Target, a bacterial L,D-TPase catalytic domain-containing protein: MTASTSVAIHHLRVIISRQVLEVLENREETSSLIASYPISSSKFGLGTEPGSYKTPLGKFFIAEKFGEGEPESMIFEARKATGMIAPLGGEQDYVLTRILWLSGLEPHNANTHDRFIYIHGTNQENLLGTPASHGCIRLRNTDIIELFDLVKESDRVEIV

Starting nanobody, numbered sequentially along the chain: QVQLQESGGGLVQPGGSLRLSCAASGFTISDYDLRWYRQAPGEEREFVAFIFSKLGITNYADSVKGRFTISRDNGKNTLYLQMNSLKPEDTAVYFCVAMGSFEPKSWGQGTQVTVSS

Modelled complex:
């Protein structure tokens, strides 16, 4: 009769006030929260102005994904794996492990892709749960691997 | 009663065209993010295209970009997928979905598209 409930679509909800990223799994007749990860958003606050280092709000989708198969803590530059593994900690704000590159769906955040706003892993895992980035959404490296394996390009992201 | 109903599928030769329709009843499609997905036998459901209802922002899977066009007619409360230059790998059941903020408002039942010579 019906086989439509076997397919899932994932949506991500970033809740800035709680510094968490929630994963919603949607099937034809059910929706459920399947994961919640601590994150860091920008220490410079919320906004969309170019060069502001602020985290944008609103509705987005995952435009591109990078880092499949790379080892945990692989350092990325310009979406390319460098071959170097970051030590945990330190003051550097590395882009690690996996990258989900966001595109905006609303006029006020339409520049998000061109601002290079990512969801990615971080060497500063001890800062998760507090705003500590330069605009991107940062996750624990094991969490971004799990998230990366769940989501697909075009999946919805909402930052509230 | 909230429903989405797809139509317009069928058998077509490679290089041909089809236009799929997805008629909505019980809700207004202009309030939602509207999407097409497809599923080939033994495969997971694959994203095809979306149109974001406020601005008409569209996005397409790489495999269909340049060949498929998503659109809507708010007056007819209907979502469309124009499929040109069809290939055998486009063979699948095509589904429309109207998405709310975090969960689907409604799923269509699907319409079969078969591309073979």
């Amino acid at each position: 009769m019906t086989a439509s409930t076997s397919v899932a679509i994932h949506h991500l909800r970033v809740i800035i006030s709680r510094q968490v990223l929630e994963v919603l799994e949607n099937r034809e007749e059910t929706s459920s929260l399947i994961a919640s990860y601590p994150i860091s958003s920008s220490k410079f606050g919320l906004g969309t102005e170019p060069g502001s280092y602020k985290t944008p709000l609103g509705k987005f989708f995952i435009a591109e994904k990078f880092g499949e198969g790379e080892p945990e803590s692989m350092i990325f530059e310009a979406r390319k794996a460098t071959g170097m593994i970051a030590p945990l900690g330190g003051e550097q704000d590395y882009v690690l492990t996996r990258i989900l590159w966001l595109s905006g769906l609303e006029p006020h955040n339409a520049n998000t892709h061109d601002r290079f706003i990512y969801i990615h892993g971080t060497n500063q895992e001890n800062l998760l749960g507090t705003p500590a980035s330069h605009g991107c959404i940062r996750l624990r490296n094991t969490d971004i691997i799990e998230l990366f394996d769940l989501v697909k390009e075009s999946d919805r992201v909402e930052i509230v | 009663q909230v429903q989405l109903q797809e139509s317009g599928g069928g058998l077509v030769q490679p290089g041909g065209s089809l236009r799929l329709s997805c008629a909505a009843s019980g809700f207004t499609i202009s309030d939602y993010d509207l999407r097409w997905y497809r599923q080939a036998p033994g495969e997971e459901r694959e994203f095809v295209a979306f149109i974001f209802s406020k601005l008409g922002i569209t996005n397409y899977a790489d495999s269909v970009k340049g060949r498929f066009t998503i659109s809507r007619d708010n007056g007819k409360n209907t979502l469309y997928l124009q499929m040109n230059s069809l290939k055998p790998e486009d063979t699948a059941v095509y589904f429309c979905v109207a998405m709310g903020s975090f969960e689907p408002k409604s799923w269509g039942q699907g319409t079969q598209v078969t591309v073979s010579s």

All structures and binding outcomes here are computed predictions, and none has been measured in an experiment.

## Candidate 1: F52H and K105P

Binder F52, in CDR2, rests against target K59 and L105, while binder K105, in CDR3, has no lasting contact. If F52H and K105P are introduced, the predicted verdict for binding is essentially no change. The starting design remains the running best.

H52 keeps target L105 but loses K59. P105 reaches target N26, and binder P104 moves from that residue to target S31. Small gains and losses may cancel.

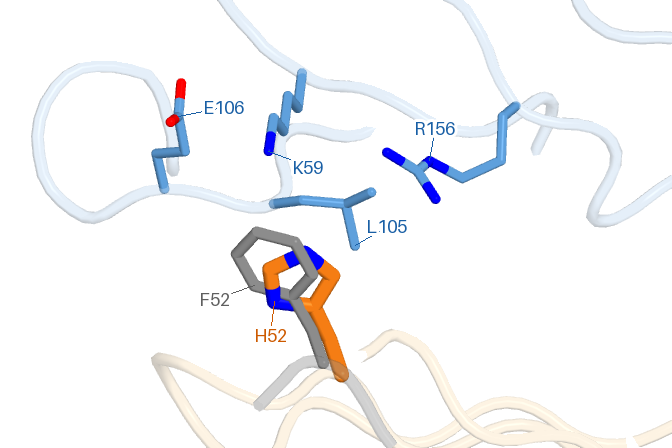
F52H near target K59, L105, E106 and R156, with the old side chain gray, the new one orange and target residues blue. In every panel, a dashed line is a polar contact in that particular model; the description keeps to bonds found in a majority of the models.

## Candidate 2: F50V and E103S

Binder F50, in CDR2, lies against target F61 and L105, and binder E103, in CDR3, hydrogen-bonds to target S31. I'd call F50V with E103S a big winner for predicted binding. Both carry forward in the new running best.

V50 only grazes target S154, and S103 brushes target N26 and S31. The binder shifts, however: its F52 leaves target K59 and gains F61 and S154, and its S53 hydrogen-bonds to target R156. Smaller side chains may let CDR2 settle more favorably, though neither change is tested alone.

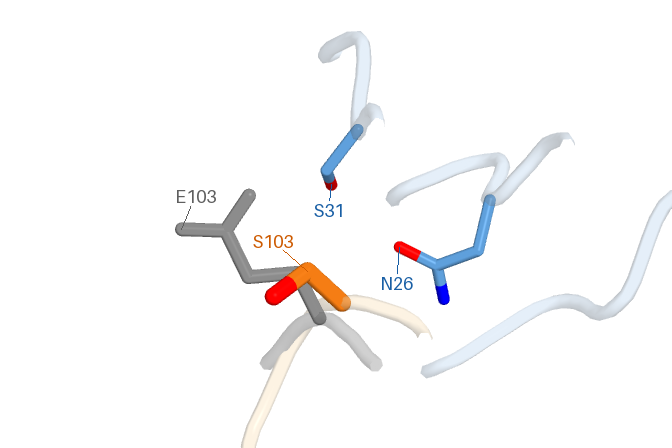
E103S beside target N26 and S31.

## Candidate 3: F52H and S103L

Binder F52 now covers target F61, L105 and S154, while binder S103 sits lightly by target N26 and S31. Bottom line on F52H with S103L: much poorer predicted binding. The running best stands.

No reliable bound arrangement emerges. Histidine was tolerated in candidate 1, but may be too polar now that position 52 meets target F61. Leucine could also be too bulky for its polar surroundings.

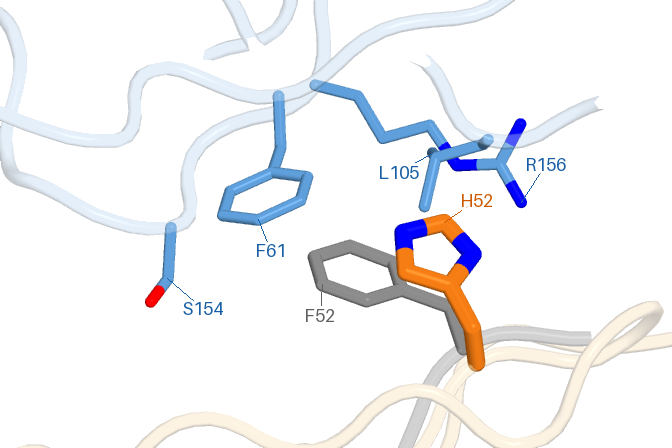
F52H among target F61, L105, S154 and R156.

## Candidate 4: D33N and L55F

Binder D33, in CDR1, forms a salt bridge with target R156, and binder L55, in CDR2, leans on target E106 and P107. If D33N and L55F are introduced, the predicted verdict is severe impairment, so neither is kept.

The binder's placement becomes uncertain. Asparagine lacks the charge that pairs with arginine, a plausible cost, but the larger ring at 55 may also fit badly.

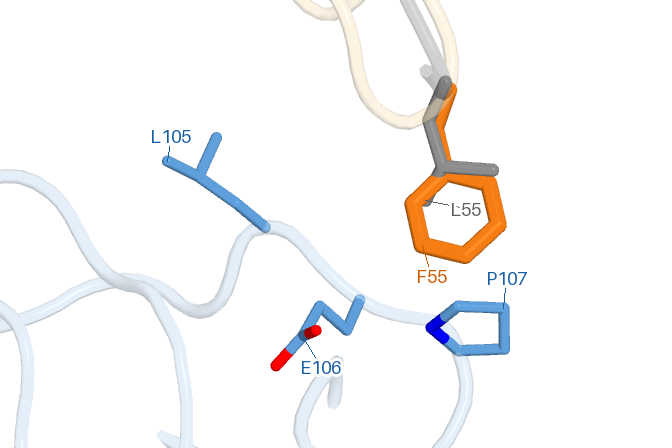
L55F next to target L105, E106 and P107.

## Candidate 5: I57F and N59Q

In CDR2, binder I57 contacts target F61 and L105, while binder N59 touches F61 and hydrogen-bonds to target S154. I'd call I57F with N59Q a heavy loser for predicted binding. The running best is unchanged.

The complex cannot be modelled with confidence. Both side chains grow, which could crowd target F61, and glutamine's extra carbon may misplace the hydrogen-bonding amide.

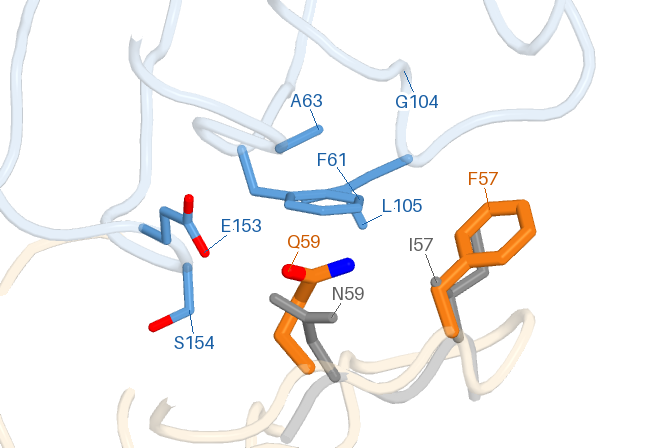
I57F and N59Q near target F61, L105, E153 and S154.

## Candidate 6: G100T and F102P

In CDR3, binder G100 just reaches target H11. Binder F102 rests on target L24, and its backbone hydrogen-bonds to target S31. Bottom line on G100T with F102P: far poorer predicted binding, and both are dropped.

No dependable binding position is found. Proline removes the aromatic ring and the backbone NH, while threonine adds bulk where glycine had no side chain. Either could distort the loop.

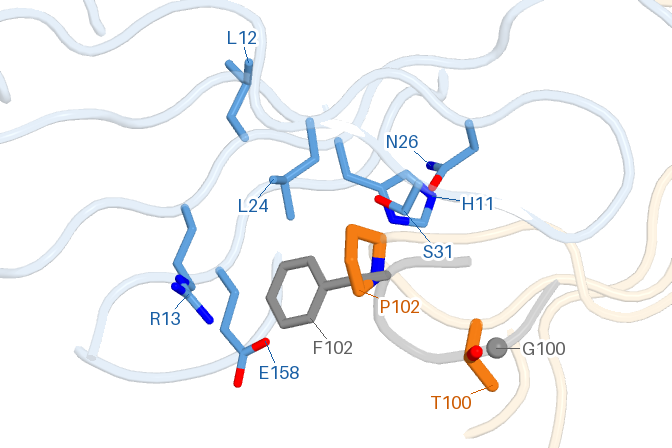
G100T and F102P near target H11, R13, L24 and S31.

## Candidate 7: S53D and F102R

Binder S53, in CDR2, hydrogen-bonds to target R156, and binder F102 contacts target L24 and S31. If S53D and F102R are introduced, the verdict for modelled binding is major impairment. The running best holds.

The prediction is too uncertain to give new contacts. Aspartate could in principle pair with target R156, but might repel binder D33, which already does so. Arginine at 102 would bring positive charge near the target's hydrophobic L24 and positive R13.

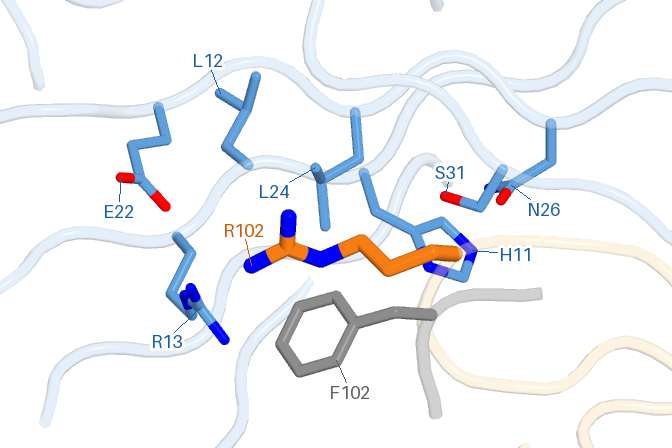
F102R near target H11, R13, E22 and L24.

## Candidate 8: S101P and P104G

In CDR3, binder S101 makes a backbone hydrogen bond to target H11, and binder P104 lies against target N26 and E28. I'd call S101P with P104G a loser for predicted binding by a wide margin. Neither carries forward.

The binder has no convincing placement. Proline restricts the backbone at 101, while glycine loosens it at 104 and removes a contact surface, so the loop may lose its shape.

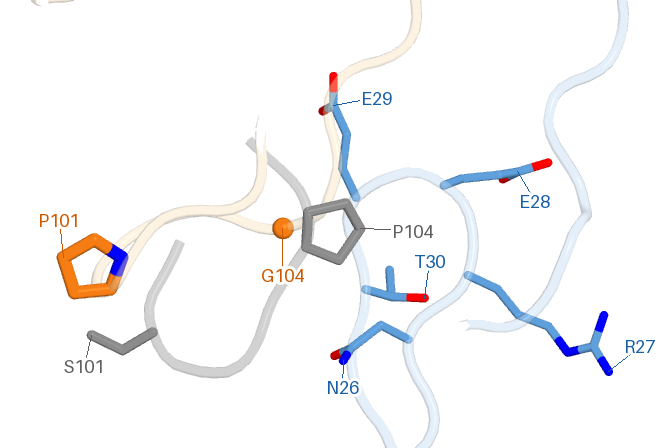
S101P and P104G, shown with target N26, R27, E28, E29 and T30.

## Candidate 9: I57L and F102Y

Binder I57 touches target F61 and L105, and the ring of binder F102 sits on target L24. Bottom line on I57L with F102Y: sharply poorer predicted binding. The running best stays.

Although both changes are conservative, no trustworthy complex results, and the contacts do not explain why. Leucine's different branching or tyrosine's added hydroxyl might upset a close fit.

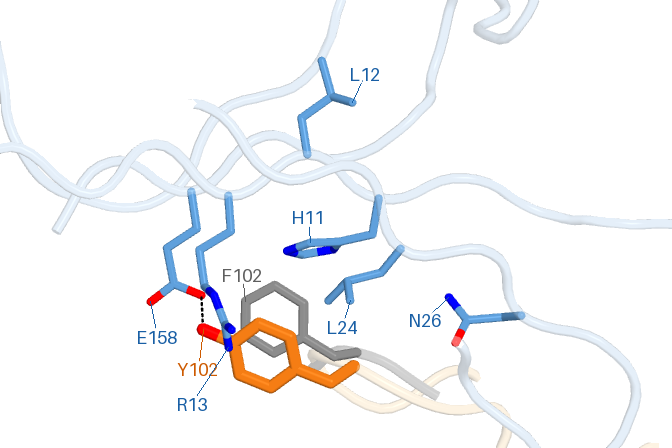
F102Y near target H11, R13, L24 and E158.

## Candidate 10: M99L

Binder M99, in CDR3, packs against target I9. If M99L is introduced, the predicted verdict for binding is improvement. It joins V50 and S103 in the new running best.

L99 still meets target I9. Elsewhere, binder Y37 loses target I9, binder S101 loses its bond to target H11, and binder F102 leaves target L24. The contacts therefore do not explain the gain, though it belongs to this single change. Leucine is less flexible than methionine and may make a steadier hydrophobic partner.

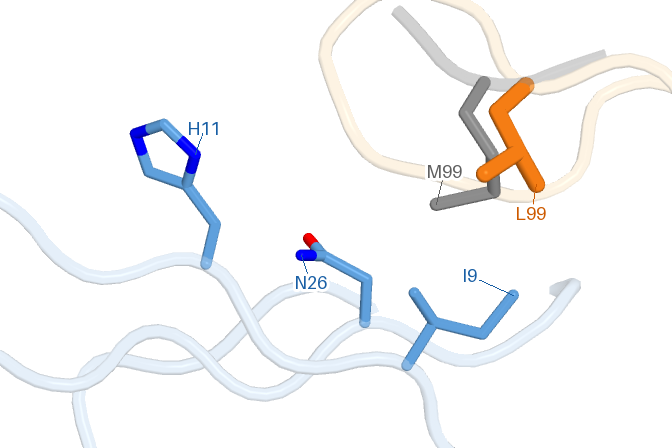
M99L beside target I9, H11 and N26.

## Candidate 11: F52H and S103E

Binder F52 now spans target F61, L105, S154 and R156, while binder S103 skims target N26, R27 and T30. I'd call F52H with S103E a serious loser for predicted binding. The running best is retained.

The bound arrangement is unresolved. H52 and E103 coexisted without penalty in candidate 1, which still had F50, so context seems to matter. With the smaller V50, the binder may depend more on phenylalanine at 52, although the restored glutamate could also contribute.

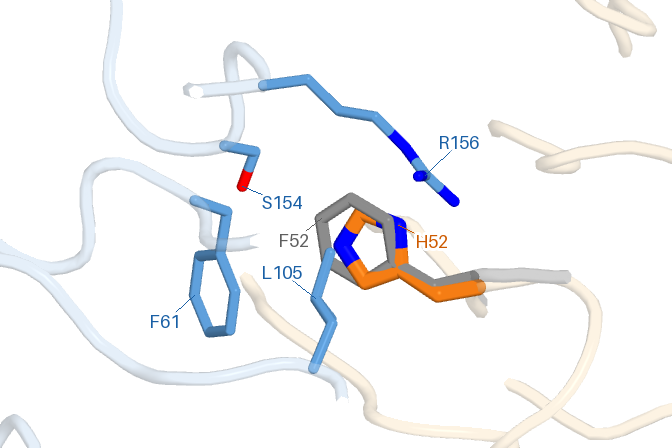
F52H facing target F61, L105, S154 and R156.

## Candidate 12: N59I and S103R

Binder N59 touches target F61 and hydrogen-bonds to target S154, and binder S103 has only glancing contacts with target N26, R27 and T30. Bottom line on N59I with S103R: much poorer predicted binding, so both are set aside.

I59 contacts target F61 and S154 but cannot make the side-chain hydrogen bond, and R103 only brushes target N26 and S31. The binder shifts, its R35 loses a salt bridge to target D155, and its F52 loses target S154 and R156. Weaker anchoring along this stretch of the target is a likely cause.

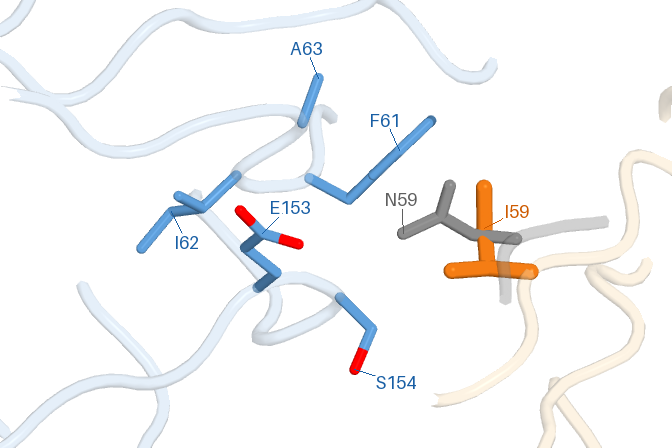
N59I near target F61, E153 and S154.

## Candidate 13: S101Y and K105E

Neither S101 nor K105 of the binder's CDR3 holds a persistent target contact in the running best. If S101Y and K105E are introduced, the verdict for computed binding is improvement. Both carry forward in the new running best.

Y101 rests on target E158 and hydrogen-bonds to it. E105 lies against target I9, N26 and R27, hydrogen-bonds to the I9 backbone and pairs backbone to backbone with R27. Binder R35 and Y37 gain target I9 and binder L99 gains target N26, while binder P104 loses target N26 and E28. Two idle positions now supply polar anchors, which probably explains the gain, though their shares cannot be separated.

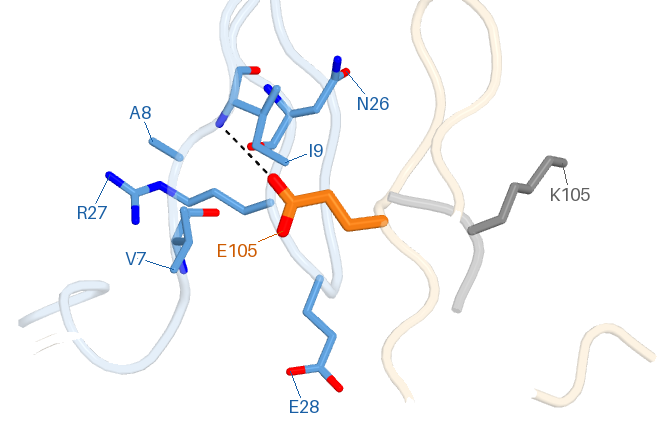
K105E alongside target V7, I9, N26 and R27.

## Candidate 14: F52W

Binder F52 sits against target F61, L105, S154 and R156. I'd call F52W a major loser for predicted binding. The running best keeps phenylalanine.

No confident complex forms. This change is isolated, so being aromatic is evidently not enough here. Tryptophan's double ring is probably too large for the space.

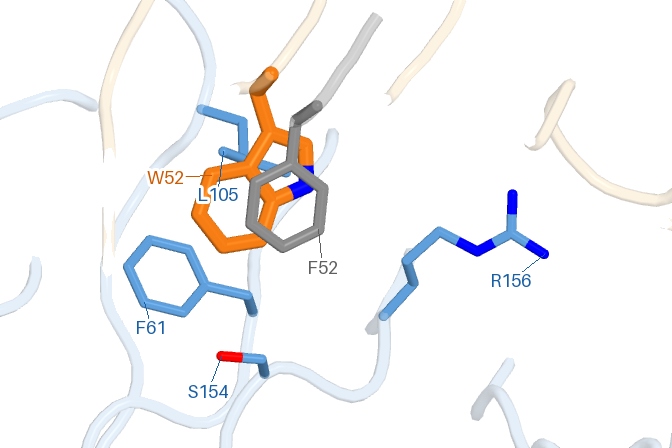
F52W amid target F61, L105, S154 and R156.

## Candidate 15: I57M and S103V

Binder I57 contacts target L105, and the backbone of binder S103 hydrogen-bonds to target N26. Bottom line on I57M with S103V: far poorer predicted binding. Neither is adopted.

M57 keeps target L105, while V103 switches its backbone bond to target S31. Binder R35 loses target I9, binder F52 loses target R156, and binder L99 loses target N26. Branched valine may displace CDR3, or flexible methionine may support CDR2 less well.

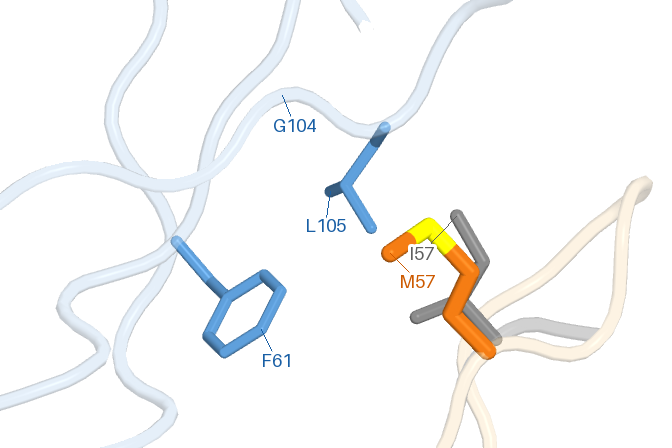
I57M near target F61, G104 and L105.

## Candidate 16: L99V and Y101G

Binder L99 touches target I9 and N26, and binder Y101 packs and hydrogen-bonds with target E158. If L99V and Y101G are introduced, the predicted verdict is severe impairment. The running best is unchanged.

The binder cannot be placed reliably. Valine may fall short of target I9, while glycine removes the tyrosine anchor and may make the loop too mobile.

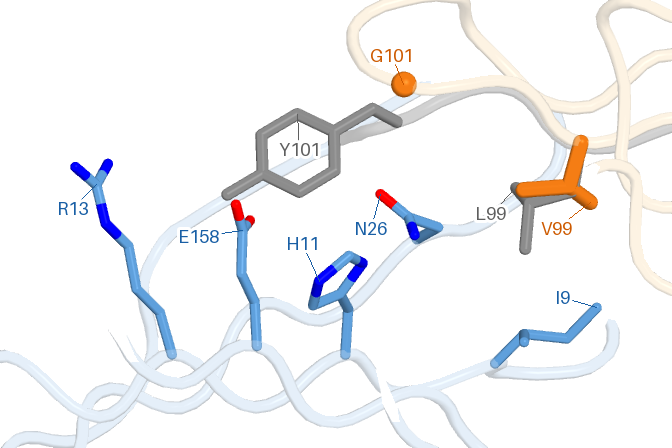
L99V and Y101G near target I9, H11, N26 and E158.

## What the predictions favor

Candidate 13 is the best overall, carrying F50V, M99L, S101Y, E103S and K105E. Its predicted binding is far better than the starting design's, and its interface is modelled with confidence.

Final sequence: QVQLQESGGGLVQPGGSLRLSCAASGFTISDYDLRWYRQAPGEEREFVAVIFSKLGITNYADSVKGRFTISRDNGKNTLYLQMNSLKPEDTAVYFCVALGYFSPESWGQGTQVTVSS

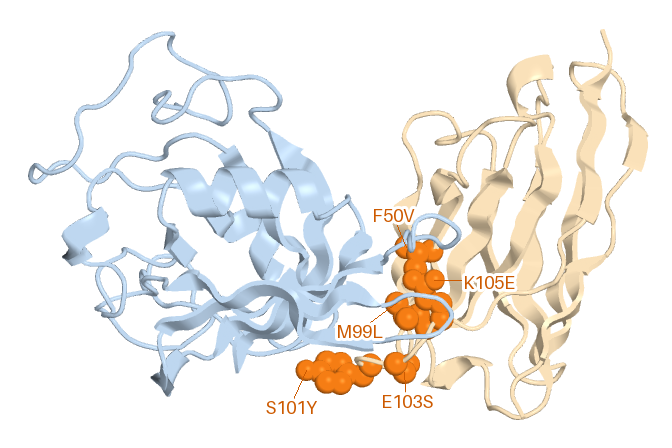
The whole complex, with the target pale blue, the binder pale orange and side chains that differ from the start as orange spheres.

Around target F61 and L105, the predictions favor closely fitted hydrophobic side chains: binder F52 and I57, with a small valine at 50. Polar partners suit the neighboring stretch, where binder D33 and S53 meet target R156, binder R35 meets target D155, and binder N59 hydrogen-bonds to target S154.

In CDR3, they favor leucine at 99 against target I9, tyrosine at 101 for target E158, and phenylalanine at 102 against target H11, R13 and L24. A small serine at 103, proline at 104 and glutamate at 105 follow the target's N26 to T30 segment. Binder framework residues Y37, R45 and W107 add packing around target V7.

The clearest thing to avoid is tryptophan at 52. With less certainty, because the changes came in pairs, the predictions also disfavor histidine at 52 alongside V50, neutralizing D33, replacing I57, N59 or F102, enlarging S103, and putting proline or glycine at 101.